# Shaping a nanobody against a rhodanese-related sulfurtransferase

Our starting design is a nanobody that lays its binding loops across a patch of strands and adjoining loops on a rhodanese-related sulfurtransferase from the Terrabacteria group. The target chain shown may be a single domain of that protein.

Target: MSILADIQKWYASNCDGEWEHGFGITINTLDNPGWSVTINLKDTNLEGKNFEPFQNEASEERWIYCSVEENKFRGAGDETKLEEILKVFLDWAFVAKRRLVETARTAH

Starting nanobody: EVQLVESGGGLVQAGGSLGLSCSASGLLLSIRDVGWYRQAPGKQREFVARIDSKGKIEYADTVKGRFTISRDNAKNTVYLQMNSLKPEDTAVYYCSSQLASLVEYWGQGTLVTVSS

Structure prediction before any mutation:
Amino acid sequence: MSILADIQKWYASNCDGEWEHGFGITINTLDNPGWSVTINLKDTNLEGKNFEPFQNEASEERWIYCSVEENKFRGAGDETKLEEILKVFLDWAFVAKRRLVETARTAH
Amino acid sequence: EVQLVESGGGLVQAGGSLGLSCSASGLLLSIRDVGWYRQAPGKQREFVARIDSKGKIEYADTVKGRFTISRDNAKNTVYLQMNSLKPEDTAVYYCSSQLASLVEYWGQGTLVTVSS
Repeated sequence: MSILADIQKWYASNCDGEWEHGFGITINTLDNPGWSVTINLKDTNLEGKNFEPFQNEASEERWIYCSVEENKFRGAGDETKLEEILKVFLDWAFVAKRRLVETARTAH
Repeated sequence: EVQLVESGGGLVQAGGSLGLSCSASGLLLSIRDVGWYRQAPGKQREFVARIDSKGKIEYADTVKGRFTISRDNAKNTVYLQMNSLKPEDTAVYYCSSQLASLVEYWGQGTLVTVSS
């Protein structure tokens, strides 16, 4: 499934009449140039989940950095990195959905 | 593995000059906002100078005209040239860097002592 379709599904799965009013996903351009992506994790199944910062800064022209801080996923990258930022988020988020199923099976 | 390392601190007489360096490993300073801050004993950390990824520079009023910030992208290093030093410039000087409002990295600091 495409990155866009998966992002839409994740966003829709968190819409509960309240969460989406807090700026769930924000995508901006940067003056570097580049892209910035902020995703609100508060009150989602990703809240408090560990994220290993993702960093590849090959040159001034080709770079990406993603982290989670204060219940927000934050990604930035050069002008070619928007899709990769979203994929980093989705790969991390899909593991969390799989973990929820496992936790429900083994919960006390 | 991400590290900012300040160097060049030391003892200098009032009216003298001193150059500080901030070298980075594990990150590129050229795509970041890089700043110098200082903290005297018993005081809060205060802003000194900043250079953004586009080369825009800002100074604290207390150092304007005496201090110069610059960046050497080839060496992944930011410099603070401090001229006409005063005893009140005595502090631990810290380098910081931040990418697009993401997590901020700090160095360990270098001590500058200005004797009268």

All structures and binding outcomes here are computational predictions, not experimental measurements. Residues are numbered sequentially along each chain, without an antibody numbering scheme.

The nanobody's CDR1 runs along an acidic stretch of the target that includes E57 and E60, with the binder's R32 forming a salt bridge to E57. CDR2 reaches the target loop bearing D31 and N32, while CDR3 lies over the target's L30, W63, Y65 and R74. Each design is built on the running best and compared with it, and every change is to the binder.

## CDR1 and its neighboring loops

We begin with S30Y. The binder's S30 rests against the target's E60 and hydrogen-bonds to it. The calculation disfavors the change, and the model can no longer place the nanobody with confidence. A tyrosine ring may be too bulky where a short serine holds its hydroxyl close to the carboxylate. We keep the starting design.

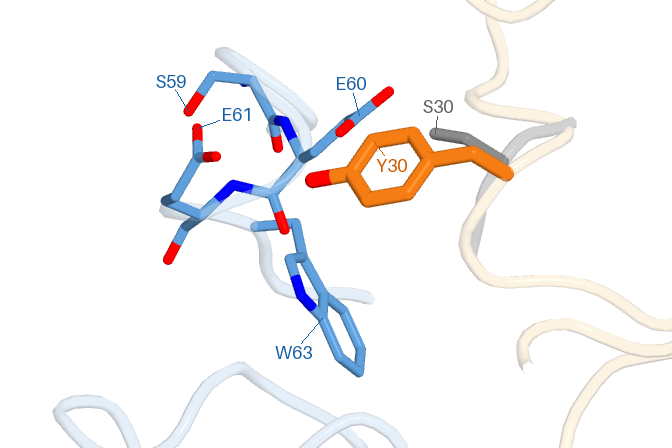
S30Y laid onto the earlier pose near target E60 and W63, with the old side chain gray, the new one orange and target residues blue. Only one of the repeated predictions is pictured each time, with dashes for its possible hydrogen bonds; the text follows the consensus of the predictions, so the two can differ.

Next comes L28V/I31R/S101F. The binder's L28 lies against target E57 and S59, with a backbone hydrogen bond to E57. I31 touches target E57, E60 and W63 and bonds through its backbone to N32, while S101 has no lasting partner. This design is disfavored, and its pose is uncertain. Shortening one hydrophobic side chain and putting a charge on another could spoil the fit of CDR1, though we cannot separate the three changes.

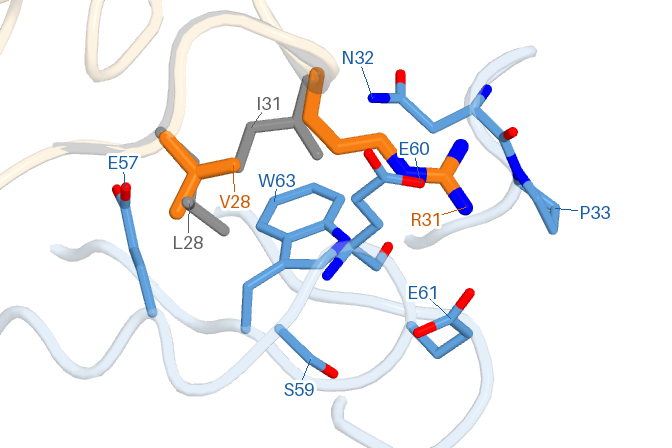
I31R and L28V laid onto the earlier pose, near target N32, E57, S59, E60 and W63.

Now take G26L/A100Y/Y105V. The backbone of binder G26 hydrogen-bonds to target Q55, A100 sits against target L30, and Y105 hydrogen-bonds to target Y65. The calculation disfavors the set and finds no dependable placement. Crowding at either small residue is plausible, and so is a cost from losing the tyrosine hydroxyl.

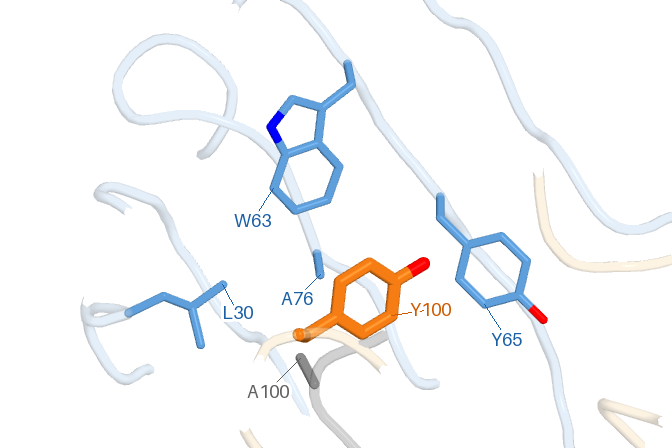
A100Y beside target L30, W63, Y65 and A76.

## CDR2 and the target's strands

In S53N/K54R/L102Y, two changes fall in CDR2 and one in CDR3. The binder's S53 grazes target N32, K54 lies along target D31 and N32 and bonds to their backbones, and L102 leans on target R74. This combination is favored by the calculation and becomes the running best.

N53 now hydrogen-bonds to N32, and R54 keeps the contacts with D31 alone. Y102 still lies against R74 and adds a hydrogen bond to target T38, while the binder's V103 comes away from Y65. The new polar contacts may explain the gain, and an aromatic ring is a good partner for arginine, but the credit belongs to the group.

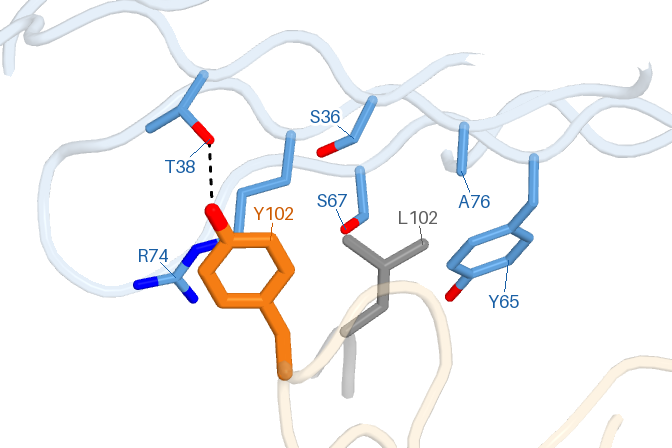
L102Y among target T38, Y65, S67 and R74.

The next design is L27N/A100L/Y105D. The binder's L27 only brushes target Q55 and E57; A100 still meets L30, and Y105 still bonds to Y65. The calculation strongly disfavors it, leaving no trustworthy pose to inspect. Leucine may crowd the space by L30, or aspartate may be unwelcome near an already acidic target.

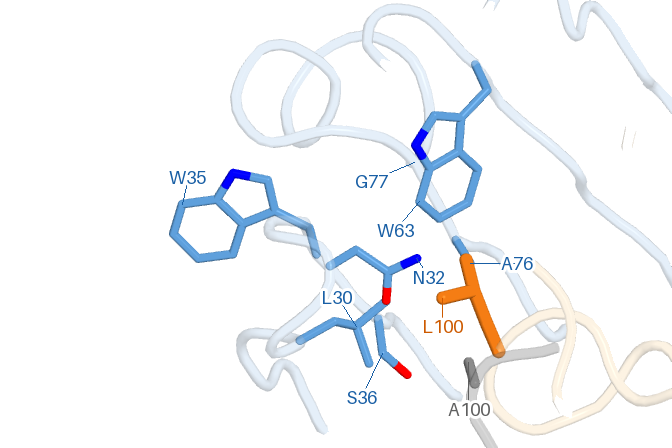
A100L laid onto the earlier pose, near target L30, W35, W63 and A76.

With A100G/E104L/Y105R we stay within CDR3. A100 and Y105 have those same partners, and the binder's E104 makes only glancing contact with target Y65. This too is strongly disfavored, with the placement unresolved. Glycine removes the methyl group that met L30 and may loosen the loop. However, every design that alters A100 has also altered Y105, so we cannot say which position matters.

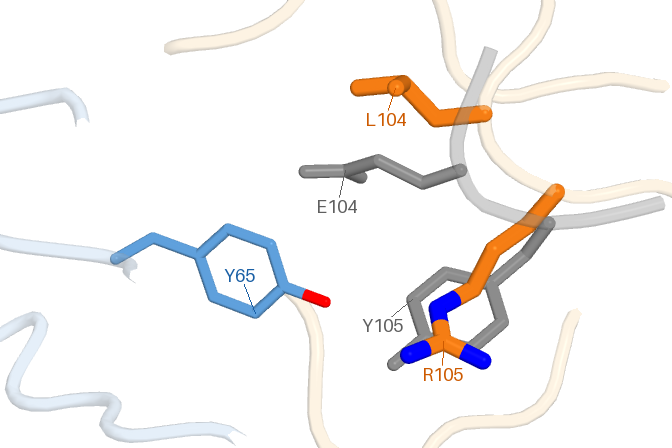
E104L and Y105R laid onto the earlier pose, beside target Y65.

Consider L28R/R32K/N53Q. The binder's L28 lies along target E57 and S59, R32 makes the salt bridge to E57, and N53 bonds to target N32. The design is heavily disfavored, and the model settles on no reliable arrangement. Lysine keeps the charge of arginine but lacks its broad, flat hydrogen-bonding group, which could matter here. Whichever change is responsible, adding positive charge beside this acidic stretch is not enough.

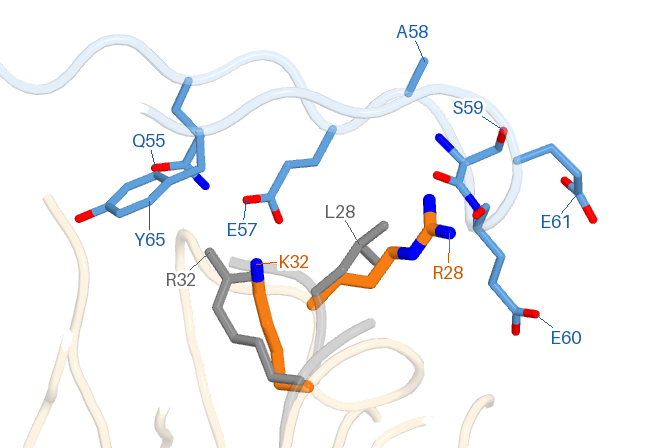
L28R and R32K laid onto the earlier pose, near target E57, S59, E60 and Y65.

Then comes a single change, V103W. In the running best, the binder's V103 scarcely reaches target E69. The calculation favors tryptophan, and we carry it forward. W103 spreads over target Y65, R74, G75 and A76 and hydrogen-bonds to S67, although the binder's L99 gives up a contact with A76. The indole seems to cover a stretch of strand surface that valine cannot reach, while supplying an NH for hydrogen bonding.

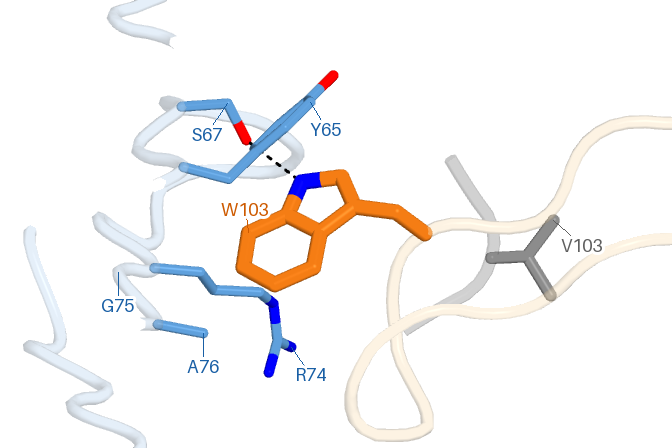
V103W against target Y65, S67, R74, G75 and A76.

## Around target E57, E60 and W63

We turn to I31H. The binder's isoleucine nestles among target E57, E60 and W63, its backbone bonded to N32. Histidine is strongly disfavored, and no convincing pose emerges. The likely reading is that a flat, polar ring substitutes poorly for a branched hydrocarbon beside W63.

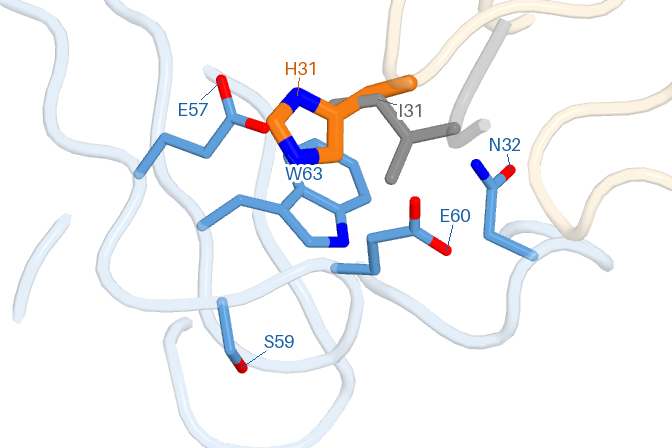
I31H near target N32, E57, E60 and W63.

What about L28F? The leucine lies against target E57 and S59, with its backbone bonded to E57. This change is favored by the calculation and joins the running best. F28 keeps those contacts and extends to E60, probably because the ring covers more of this edge of the target.

The neighbors adjust as well. The binder's S30 regains its hydrogen bond to E60, and R32 gains one to Y65. Meanwhile G26 loses its bond to Q55, Y105 loses its bond to Y65, and I31 comes off E57. A design can thus improve while giving up some of its starting contacts.

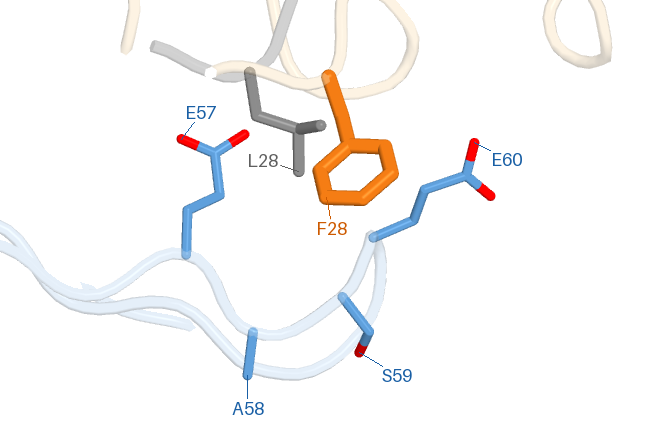
L28F along target E57, A58, S59 and E60.

I31H now returns, this time with F28 in place. Here the isoleucine touches target E60 and W63 and retains its backbone bond to N32. The calculation disfavors histidine, though by less than before, and we keep I31. H31 holds on to N32 and W63 and adds hydrogen bonds to E57 and the backbone of E60, but S30 loses its own bond to E60. The new bonds apparently fail to repay that loss and the burial of a polar ring.

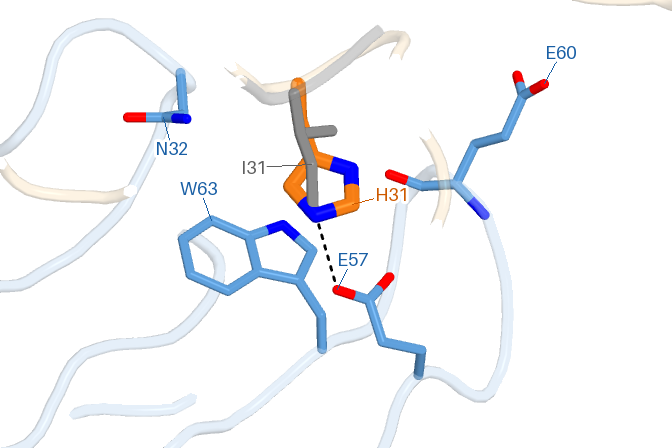
I31H among target N32, E57, E60 and W63.

I31L/N53H/L99S involves all three loops. The binder's I31 sits as before, N53 now only skims target D31 and N32, and L99 rests on target W63 and Y65. The result is strongly disfavored, and the binding geometry is left in doubt. Serine would remove a hydrophobic contact with the aromatic rings, and leucine may fit differently from isoleucine, but neither effect is isolated.

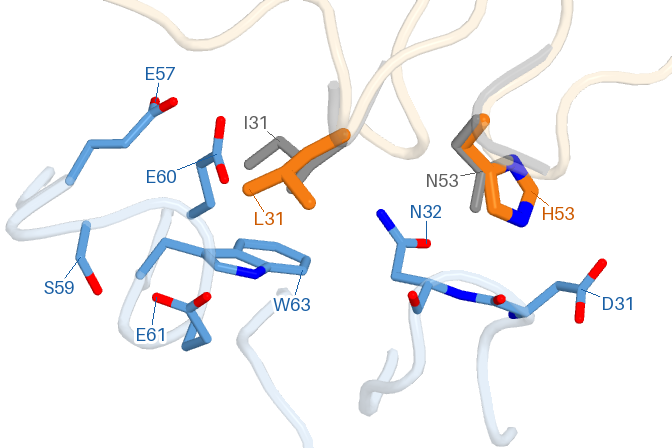
I31L and N53H laid onto the earlier pose, near target D31, N32, E60 and W63.

## The strand surface and the CDR1 edge

Now we try W103Y. The binder's tryptophan covers target Y65, C66, R74, G75 and A76 and bonds to S67. The calculation strongly disfavors tyrosine. Y103 touches Y65 and hydrogen-bonds to the backbone of R74, and neighboring Y102 gains a bond to R74, but the broad coverage and the S67 bond are gone. This site seems to need the size and shape of the indole, beyond simply an aromatic ring.

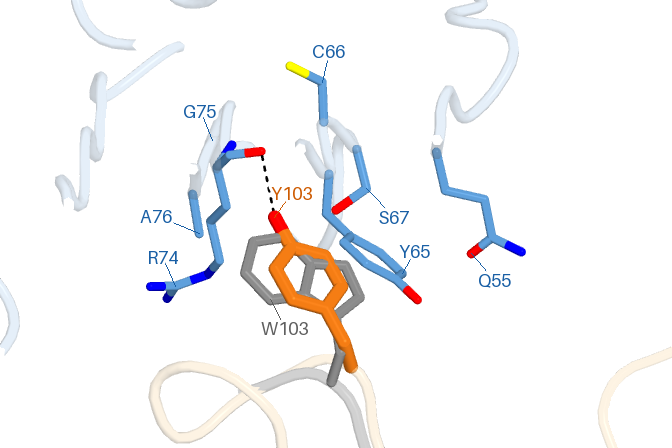
W103Y beside target Y65, C66, S67, R74, G75 and A76.

F28L/N53T/W103V restores two starting residues and alters CDR2. The binder's F28 spans target E57, S59 and E60, N53 lightly touches D31 and N32, and W103 covers the strands from Y65 to A76. The design is disfavored by a wide margin.

L28 falls short of E60, V103 finds no stable partner, and T53 remains marginal. The binder's R32 also loses its bond to Y65, and renewed contacts from G26, S30 and I31 do not compensate. This agrees with the separate gains we saw from F28 and W103.

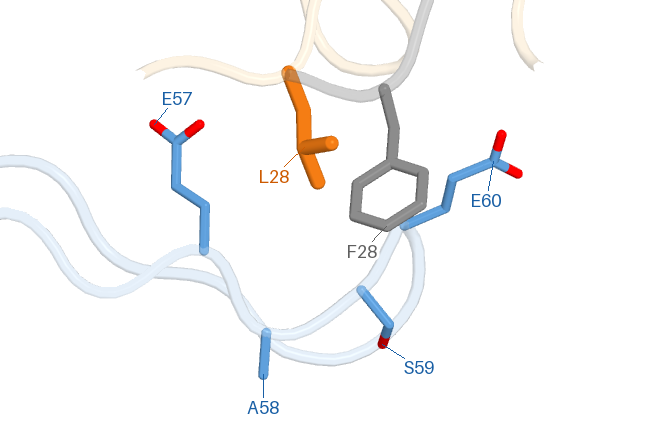
F28L along target E57, A58, S59 and E60.

Next is L27D, at a binder residue that only brushes target E57. It is strongly disfavored, and the model cannot dock the nanobody reliably. Repulsion between the aspartate and E57 is a reasonable inference, as is a disturbance of CDR1 when a hydrophobic residue is lost. Even a position with little direct contact can matter a great deal.

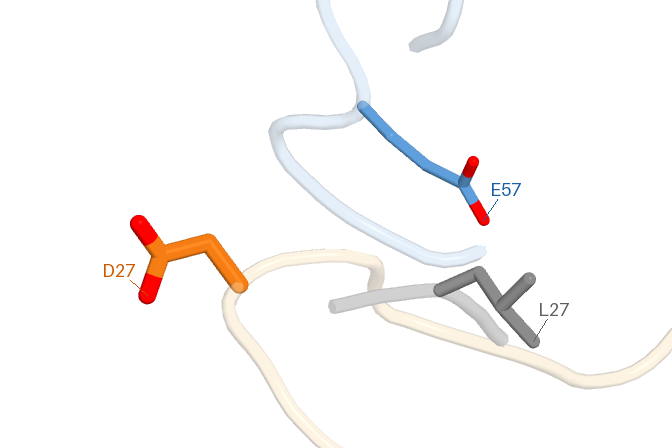
L27D laid onto the earlier pose, beside target E57.

L27F/D52S/K56S pairs that position with two in CDR2. The binder's L27 grazes E57, and neither D52 nor K56 holds a steady contact with the target. The calculation favors this design, making it the running best. F27 still only grazes E57, and neither serine engages the target, so the contacts do not explain the gain. An effect on loop shape is possible, but we cannot assign it to any one change.

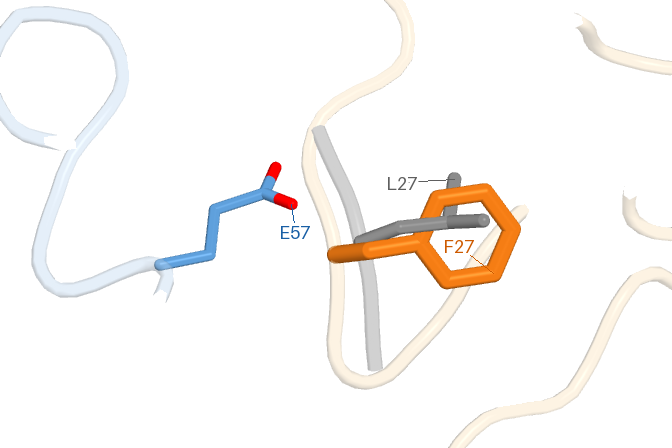
L27F beside target E57.

## CDR3 over target W63, Y65 and R74

We come to L99P, where the binder's leucine rests on target W63 and Y65. Proline is heavily disfavored. It keeps Y65 but loses W63, and the effects spread: binder R32 loses its bond to Y65, R54 no longer lies against D31, and W103 loses its bond to S67. Proline's short reach and constrained backbone probably shift the way the nanobody sits.

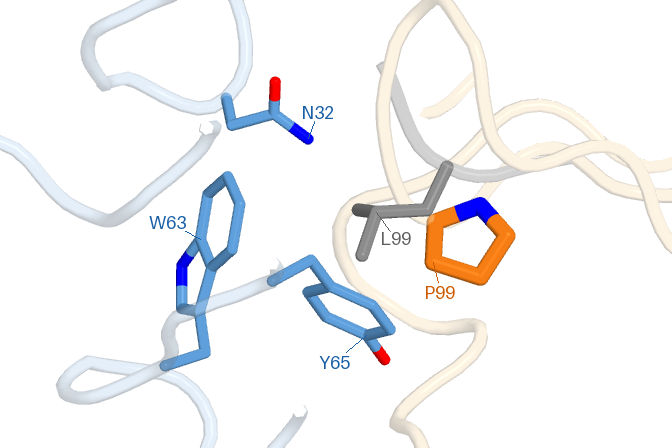
L99P near target N32, W63 and Y65.

L99F puts a ring at the same position, in place of the leucine against W63 and Y65. The calculation strongly disfavors this as well. F99 touches both aromatics, and W103 loses contact with target C66, a small difference that hardly explains so large a drop. Together with proline, it suggests a space closely matched to the shape of leucine.

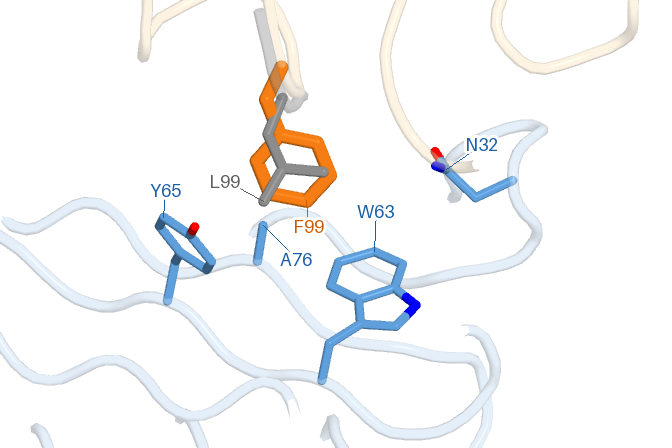
L99F near target W63, Y65 and A76.

Y102D replaces the binder tyrosine that lies against target R74. The change is strongly disfavored. D102 does form a salt bridge with R74, while N53 regains its bond to N32 and A100 its contact with L30. An exposed salt bridge may be worth less than a broad side chain against the arginine, and nearby target E69 could repel the added charge.

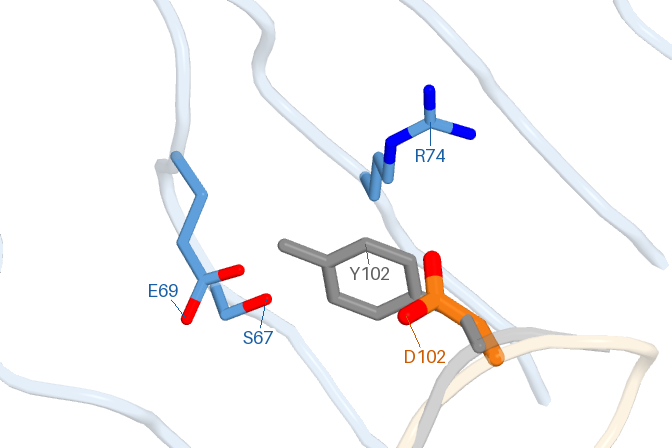
Y102D beside target S67, E69 and R74.

## What this target wants

The best design overall carries L27F/L28F/D52S/S53N/K54R/K56S/L102Y/V103W. The calculation favors it strongly over the start, and its interface is predicted with confidence.

Final nanobody: EVQLVESGGGLVQAGGSLGLSCSASGFFLSIRDVGWYRQAPGKQREFVARISNRGSIEYADTVKGRFTISRDNAKNTVYLQMNSLKPEDTAVYYCSSQLASYWEYWGQGTLVTVSS

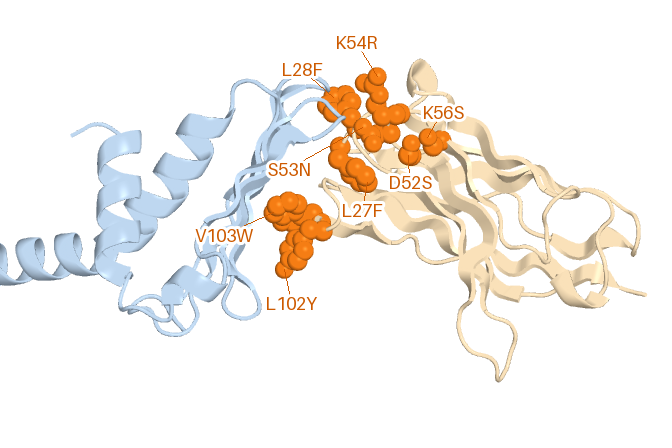
The final complex, with the target pale blue, the binder pale orange and the side chains that differ from the start as orange spheres.

In CDR1, the predictions favor phenylalanine at binder position 28 along target E57, S59 and E60, a small serine at 30 bonded to E60, and isoleucine at 31 against W63. The binder's R32 links target E57 and Y65, and R54 in CDR2 holds target D31, though neither arginine is tested alone.

In CDR3, they favor leucine at 99 over target W63 and Y65, tyrosine over aspartate at 102 against R74, and tryptophan at 103 across the strands, bonded to S67. The clearest evidence for gains is at F28 and W103, each introduced on its own.

The predictions argue against negative charge at binder positions 27 and 102, tyrosine at 30, histidine at 31, proline or phenylalanine at 99, and a smaller side chain at 103. Across this surface they favor well-fitted hydrophobic and aromatic side chains, and an added hydrogen bond or salt bridge does not appear to make up for losing that fit.